Reading a nanobody interface, one mutant at a time

The starting design is a 125-residue nanobody that sits with its three CDR loops against a pair of helices and an adjoining loop on its target. That target is the flavodoxin-like domain of S-adenosyl-L-methionine-dependent tRNA 4-demethylwyosine synthase from Oryza sativa subsp. japonica. Every structure and binding outcome here is computed, and none comes from an experiment.

Target sequence: PTLLYASATGTSKALAAGLSRRLAEAGVTAHPADAAAFDPDDLPSLPLLLLVLPTHDGGAPPPAAAFLARWLEESAADFRAGAALLSGLRFAVFGVGSRAYGETFNAAARSFSRWLRALGAAEVVAVGEGDVDGGDLEVVFEEWCGRVV

Starting nanobody: QVQLQESGGGLVQAGGSLRLSCTTSGFTDSIYYLSWFRQAPGEEREFVGAISLYYDLTYYADSVKGRFTISRDNAKNTFYLQMNSLKTEDTAVYYCAATLRLKRRISRPENYDYWGQGTQVTVSS

Residues are numbered sequentially along each chain, not by an antibody scheme. The binder's Y32, Y33, S52 and Y59 gather around target E138, while its Y55 and L57 reach the helix bearing target L15. In CDR3, L102 and R104 lie against target V139, and framework residue K65 forms a salt bridge with target D133. Each mutant is made from, and compared with, the best design so far, called the parent.

How would you characterise the outcome of Y55W/L102F/K103Y/I106H? Binder Y55 rests against target L15, G18, E138 and F141 and hydrogen-bonds to E142. In CDR3, L102 covers target E138, V139 and E142, while K103 and I106 only graze the target. Predicted binding is impaired. The mutant has no reliable placement, so its contacts cannot be read. Larger rings at 55 and 102 may crowd the interface, but no single mutation can be blamed.

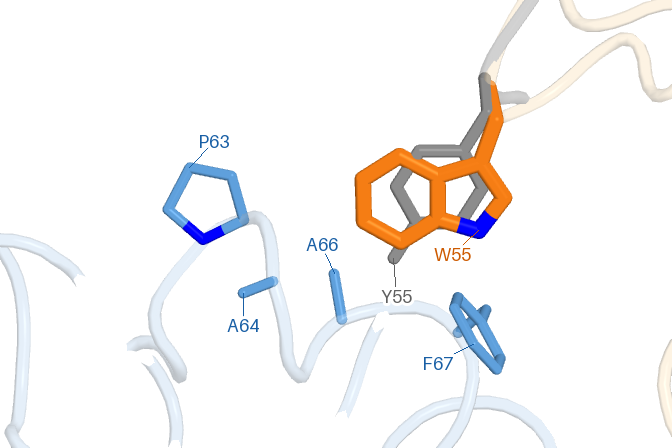
Y55W with the parent overlaid on the mutant's pose, showing the old side chain in gray, the new one in orange and target P63, A64, A66 and F67 in blue. The close-ups each come from a single predicted structure, whose polar contacts are dashed; the text goes by what most predictions agree on, which may be fewer bonds.

Would Y32N/Y55N/Y59E/I106L be expected to raise or lower binding? Binder Y32 and Y59 hydrogen-bond to target E138, Y55 spans both helices, and I106 brushes target G135. Lower it, most likely. No dependable pose emerges. Asparagine lacks tyrosine's reach, and a glutamate at 59 would plausibly repel target E138.

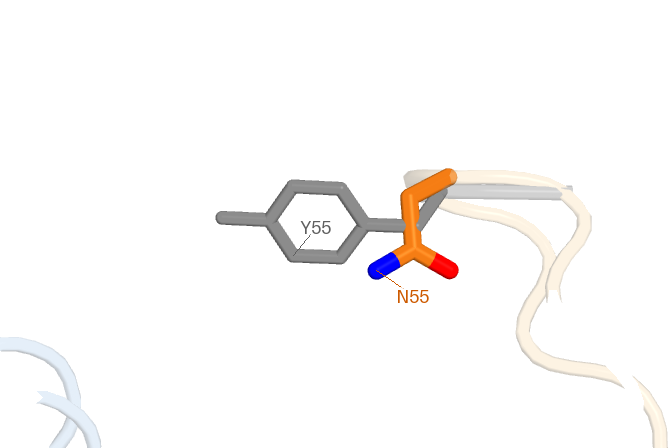
Y55N with the parent overlaid on the mutant's pose and no target residue near enough to draw.

Could Y33N/R104L/I106L cost the binder some of its grip? Its Y33 leans on target E138, its R104 forms salt bridges with target D136 and E143, and its I106 lies lightly on G135. Yes, the predicted grip loosens. The mutant's position is uncertain, and the loss could reflect the missing ring, the missing charge or the mutations in combination.

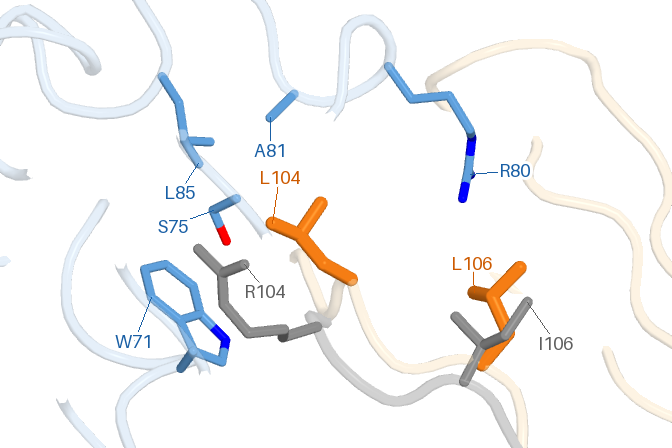
R104L and I106L with the parent overlaid on the mutant's pose, beside target W71, S75, R80, A81 and L85.

Should S52R, which replaces a CDR2 serine hydrogen-bonded to target E138, be considered a downgrade from the parent? Yes, a predicted downgrade. Arginine next to glutamate sounds attractive, yet the modelled complex has no settled arrangement. The likely trouble is space, since the serine sits among tyrosines that converge on the same glutamate.

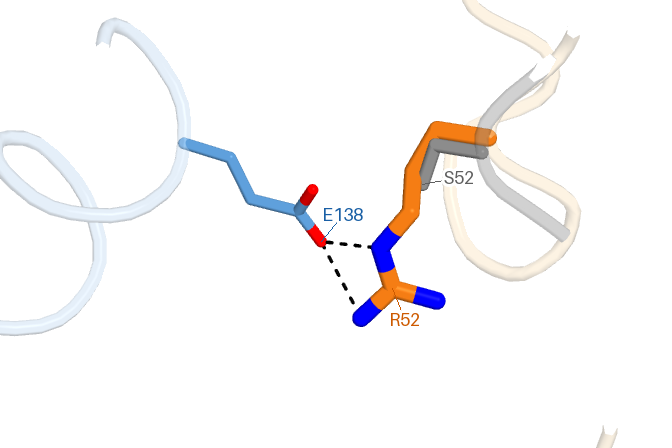
S52R beside target E138.

How would you describe the impact of Y59F, at a CDR2 tyrosine that both touches and hydrogen-bonds to target E138? Slightly negative, the prediction suggests. The new contacts are uncertain, but phenylalanine differs only in lacking the hydroxyl, so that group's hydrogen bond probably makes a modest contribution.

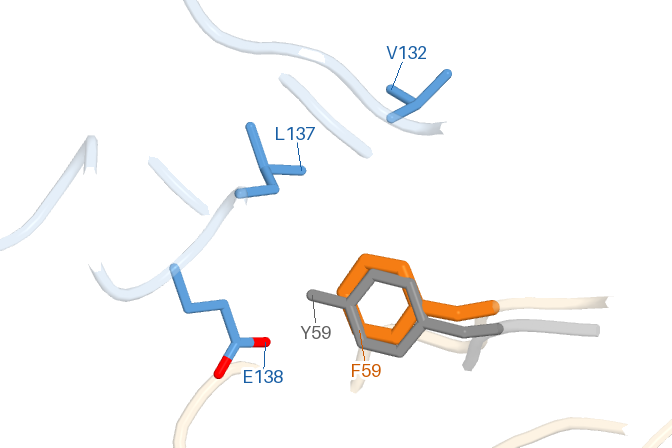
Y59F with target V132, L137 and E138.

What outcome would you assign to Y33R/Y55N/L57E/Y59H? The binder tyrosines all meet target E138, and L57 in CDR2 nestles against target T11, A14 and L15. Computed binding is impaired, and the starting design remains the parent. There is no trustworthy pose to inspect. One reasonable reading is that polar groups at 55 and 57 suit the largely nonpolar patch around target L15 poorly.

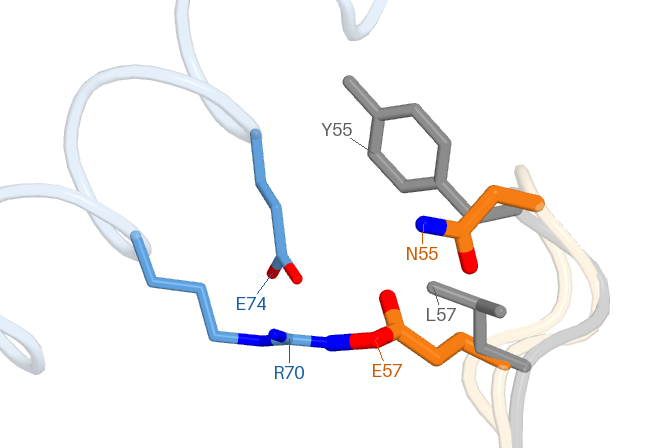
Y55N and L57E with the parent overlaid on the mutant's pose, near target R70 and E74.

Would you expect Y32V/R104T/I106W to raise or lower binding? It alters the binder's Y32 hydrogen bond to target E138, its R104 salt bridges to D136 and E143, and its faint I106 contact with G135. Raise it slightly, by prediction, and this mutant becomes the parent.

Binder V32 has no lasting contact, and T104 only skims the target. W106, however, lies along target G135, D136 and L137, with a backbone-to-backbone hydrogen bond to G135. Binder R105 gains contacts with target G134 and D136, while binder L102 loses E138 and V139 and framework D62 nears the like-charged target D133. A closer fit to the target loop may just outweigh the losses.

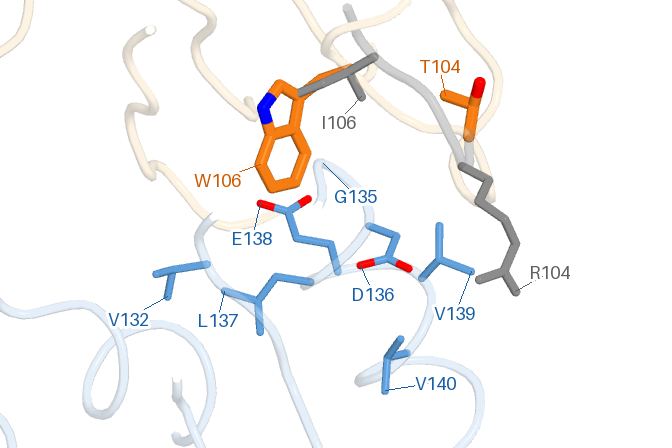
I106W and R104T with target V132 and G135 through V140.

Could T104R, restoring arginine where threonine skims target G135 and V139, cost the new parent any grip? No, the modelled grip stays about as before, and the parent is kept. Binder R104 rests on target V139 and pairs with E143, and binder Y54 gains a hydrogen bond to target E142. Meanwhile binder R105 lets go of target G134 and D136, so the gains and losses may cancel.

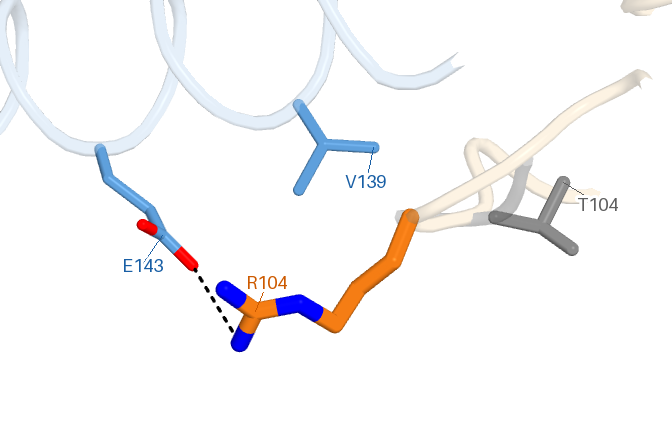
T104R with target V139 and E143.

Is V32Y, at a CDR1 valine with no consistent target contact, a downgrade? No, it is predicted to be essentially a lateral move, and it is not carried forward. The tyrosine regains its hydrogen bond to target E138, and binder L102 returns to E138 and V139. But binder Y33 loses a hydrogen bond to that glutamate and Y59 no longer presses against it, which suggests a trade among neighbours.

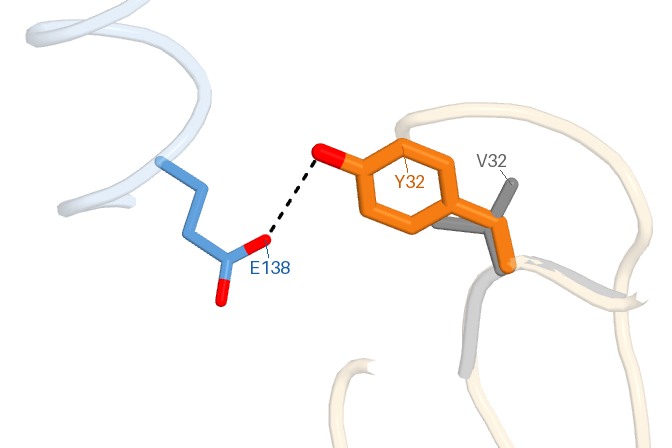
V32Y beside target E138.

What impact would Y55K/K103D/W106Q have? Binder Y55 touches target L15, E138 and F141 and bonds to E142, while binder K103 grazes V139 and W106 lines the target loop. Strongly negative, according to the prediction. The binder cannot be placed with any assurance. Losing both aromatic surfaces while adding an aspartate near an acidic helix could explain this, though the effects are not separable.

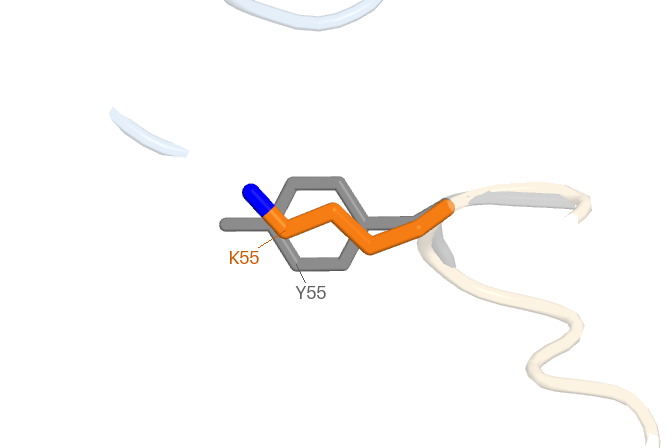
Y55K with the parent overlaid on the mutant's pose and no target residue within drawing range.

How would you characterise binding after L34V/K103R/W106I? Binder L34 makes no regular target contact, K103 brushes target V139, and W106 covers target G135 through L137. Predicted binding is essentially unchanged, so the parent stays. Binder I106 keeps the backbone hydrogen bond to target G135, which evidently does not require tryptophan. Binder R103 bonds to the backbone of target E142 but approaches the positive R22, and that glutamate gains packing from binder Y55 while losing it from L102. These shifts appear to balance.

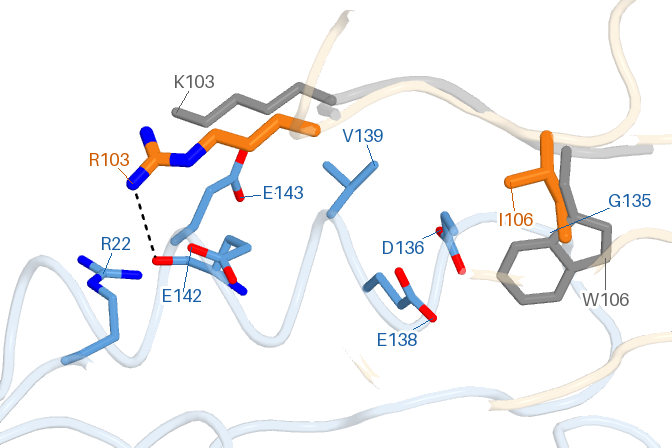
W106I and K103R with target residues including R22, G135, V139 and E142.

Would S52K, replacing the serine that still hydrogen-bonds to target E138, raise or lower binding? It is expected to lower it, and by a wide margin. As with arginine, no convincing pose results. Both long, positive residues fare poorly here, which supports the inference that fit matters more than complementary charge.

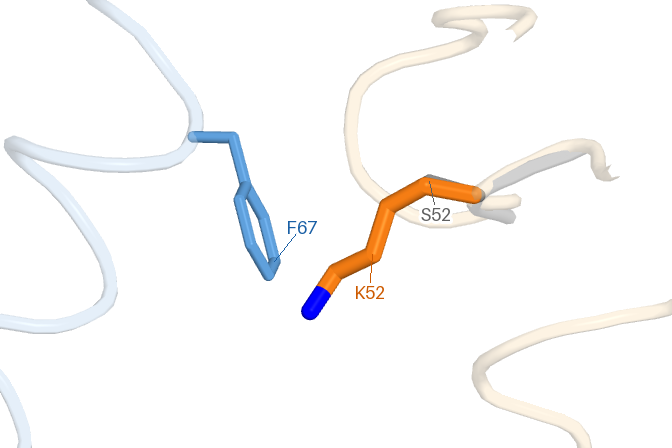
S52K with the parent overlaid on the mutant's pose, near target F67.

Could Y55V/Y59I/W106Y cost the binder some grip? Its Y55 bridges the helices, its Y59 bonds to target E138, and its W106 lies along the loop. Yes, the computed grip loosens greatly. The new contacts are unresolved, but short, branched side chains at 55 and 59 can supply neither a ring nor a hydroxyl. That is a plausible cause, although W106Y may contribute.

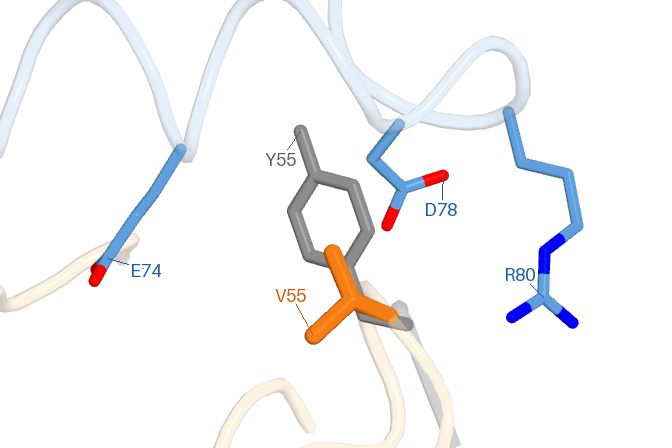
Y55V with the parent overlaid on the mutant's pose, near target E74, D78 and R80.

Should V32Y/L57I/T104R/W106I count as a downgrade? In the parent, V32 and T104 make little or no contact, L57 touches target T11 and A14, and W106 covers the target loop. No, it is a predicted upgrade, and it becomes the parent.

Binder I57 reaches target L15 as well as T11 and A14. The binder's Y32 again bonds to target E138, its R104 pairs with D136 and E143, and its R105 and I106 backbones both bond to G135. Three of these mutations restore starting residues, leaving L57I as the only difference from the start. Since this mutant outranks a design that had edged past the start, isoleucine earns the credit for that net gain. The starting leucine touches the same target residues, so the advantage probably lies in shape.

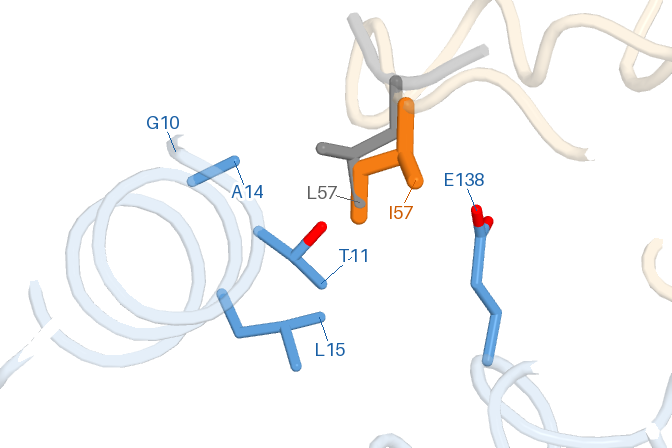
L57I with target G10, T11, A14, L15 and E138.

How would you describe the impact of R101E, at a CDR3 arginine with no persistent target contact? Positive, the prediction says, and the mutation is kept. The glutamate makes no persistent contact either, so the contacts do not explain the gain.

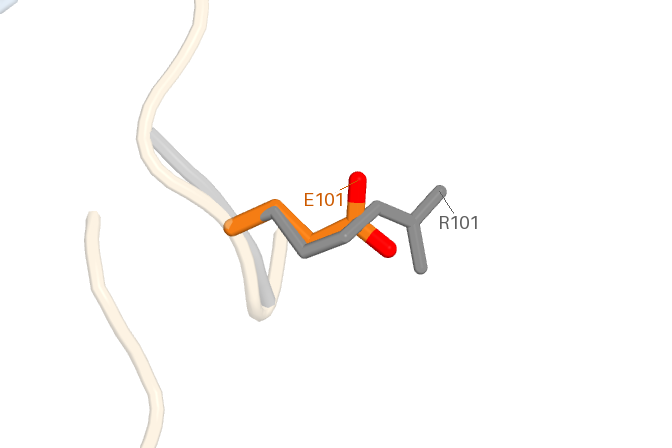
R101E with no target residue close enough to draw.

The best design overall is the starting nanobody with L57I/R101E. Its predicted binding is far better than that of the start, and its interface is modelled with moderate confidence.

Final sequence: QVQLQESGGGLVQAGGSLRLSCTTSGFTDSIYYLSWFRQAPGEEREFVGAISLYYDITYYADSVKGRFTISRDNAKNTFYLQMNSLKTEDTAVYYCAATLELKRRISRPENYDYWGQGTQVTVSS

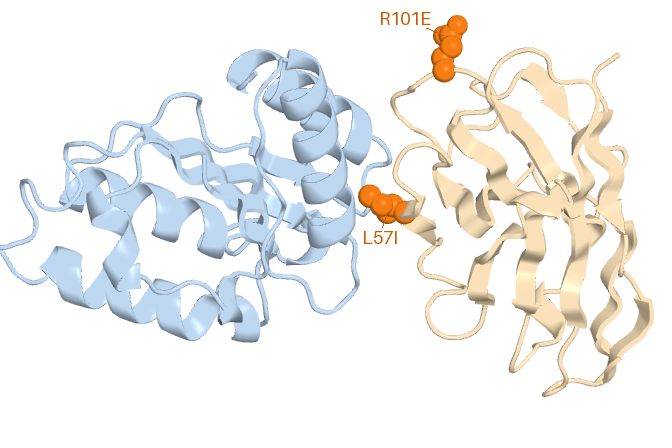
The whole final complex, with the target pale blue, the binder pale orange and the side chains that differ from the start as orange spheres.

Against this target, the predictions favor a binder that surrounds target E138 with neutral hydrogen-bond donors and rings: a small serine at 52 and tyrosines at 33 and 59, with the tyrosine at 32 more negotiable. They favor tyrosine at 55, spanning the helices and bonding to target E142, although it is only ever replaced alongside other mutations. At 57 they prefer isoleucine against target T11, A14 and L15.

In CDR3, the favored design has leucine at 102 over target V139, arginine at 104 between target D136 and E143, and backbone bonds from 105 and 106 to target G135. There is some latitude here, since threonine at 104 and tryptophan at 106 also serve, and glutamate is preferred to arginine at 101 for reasons the contacts leave open. The predictions argue against long positive side chains at 52, removing the hydroxyl at 59, and combinations that strip the tyrosines from the centre of the interface.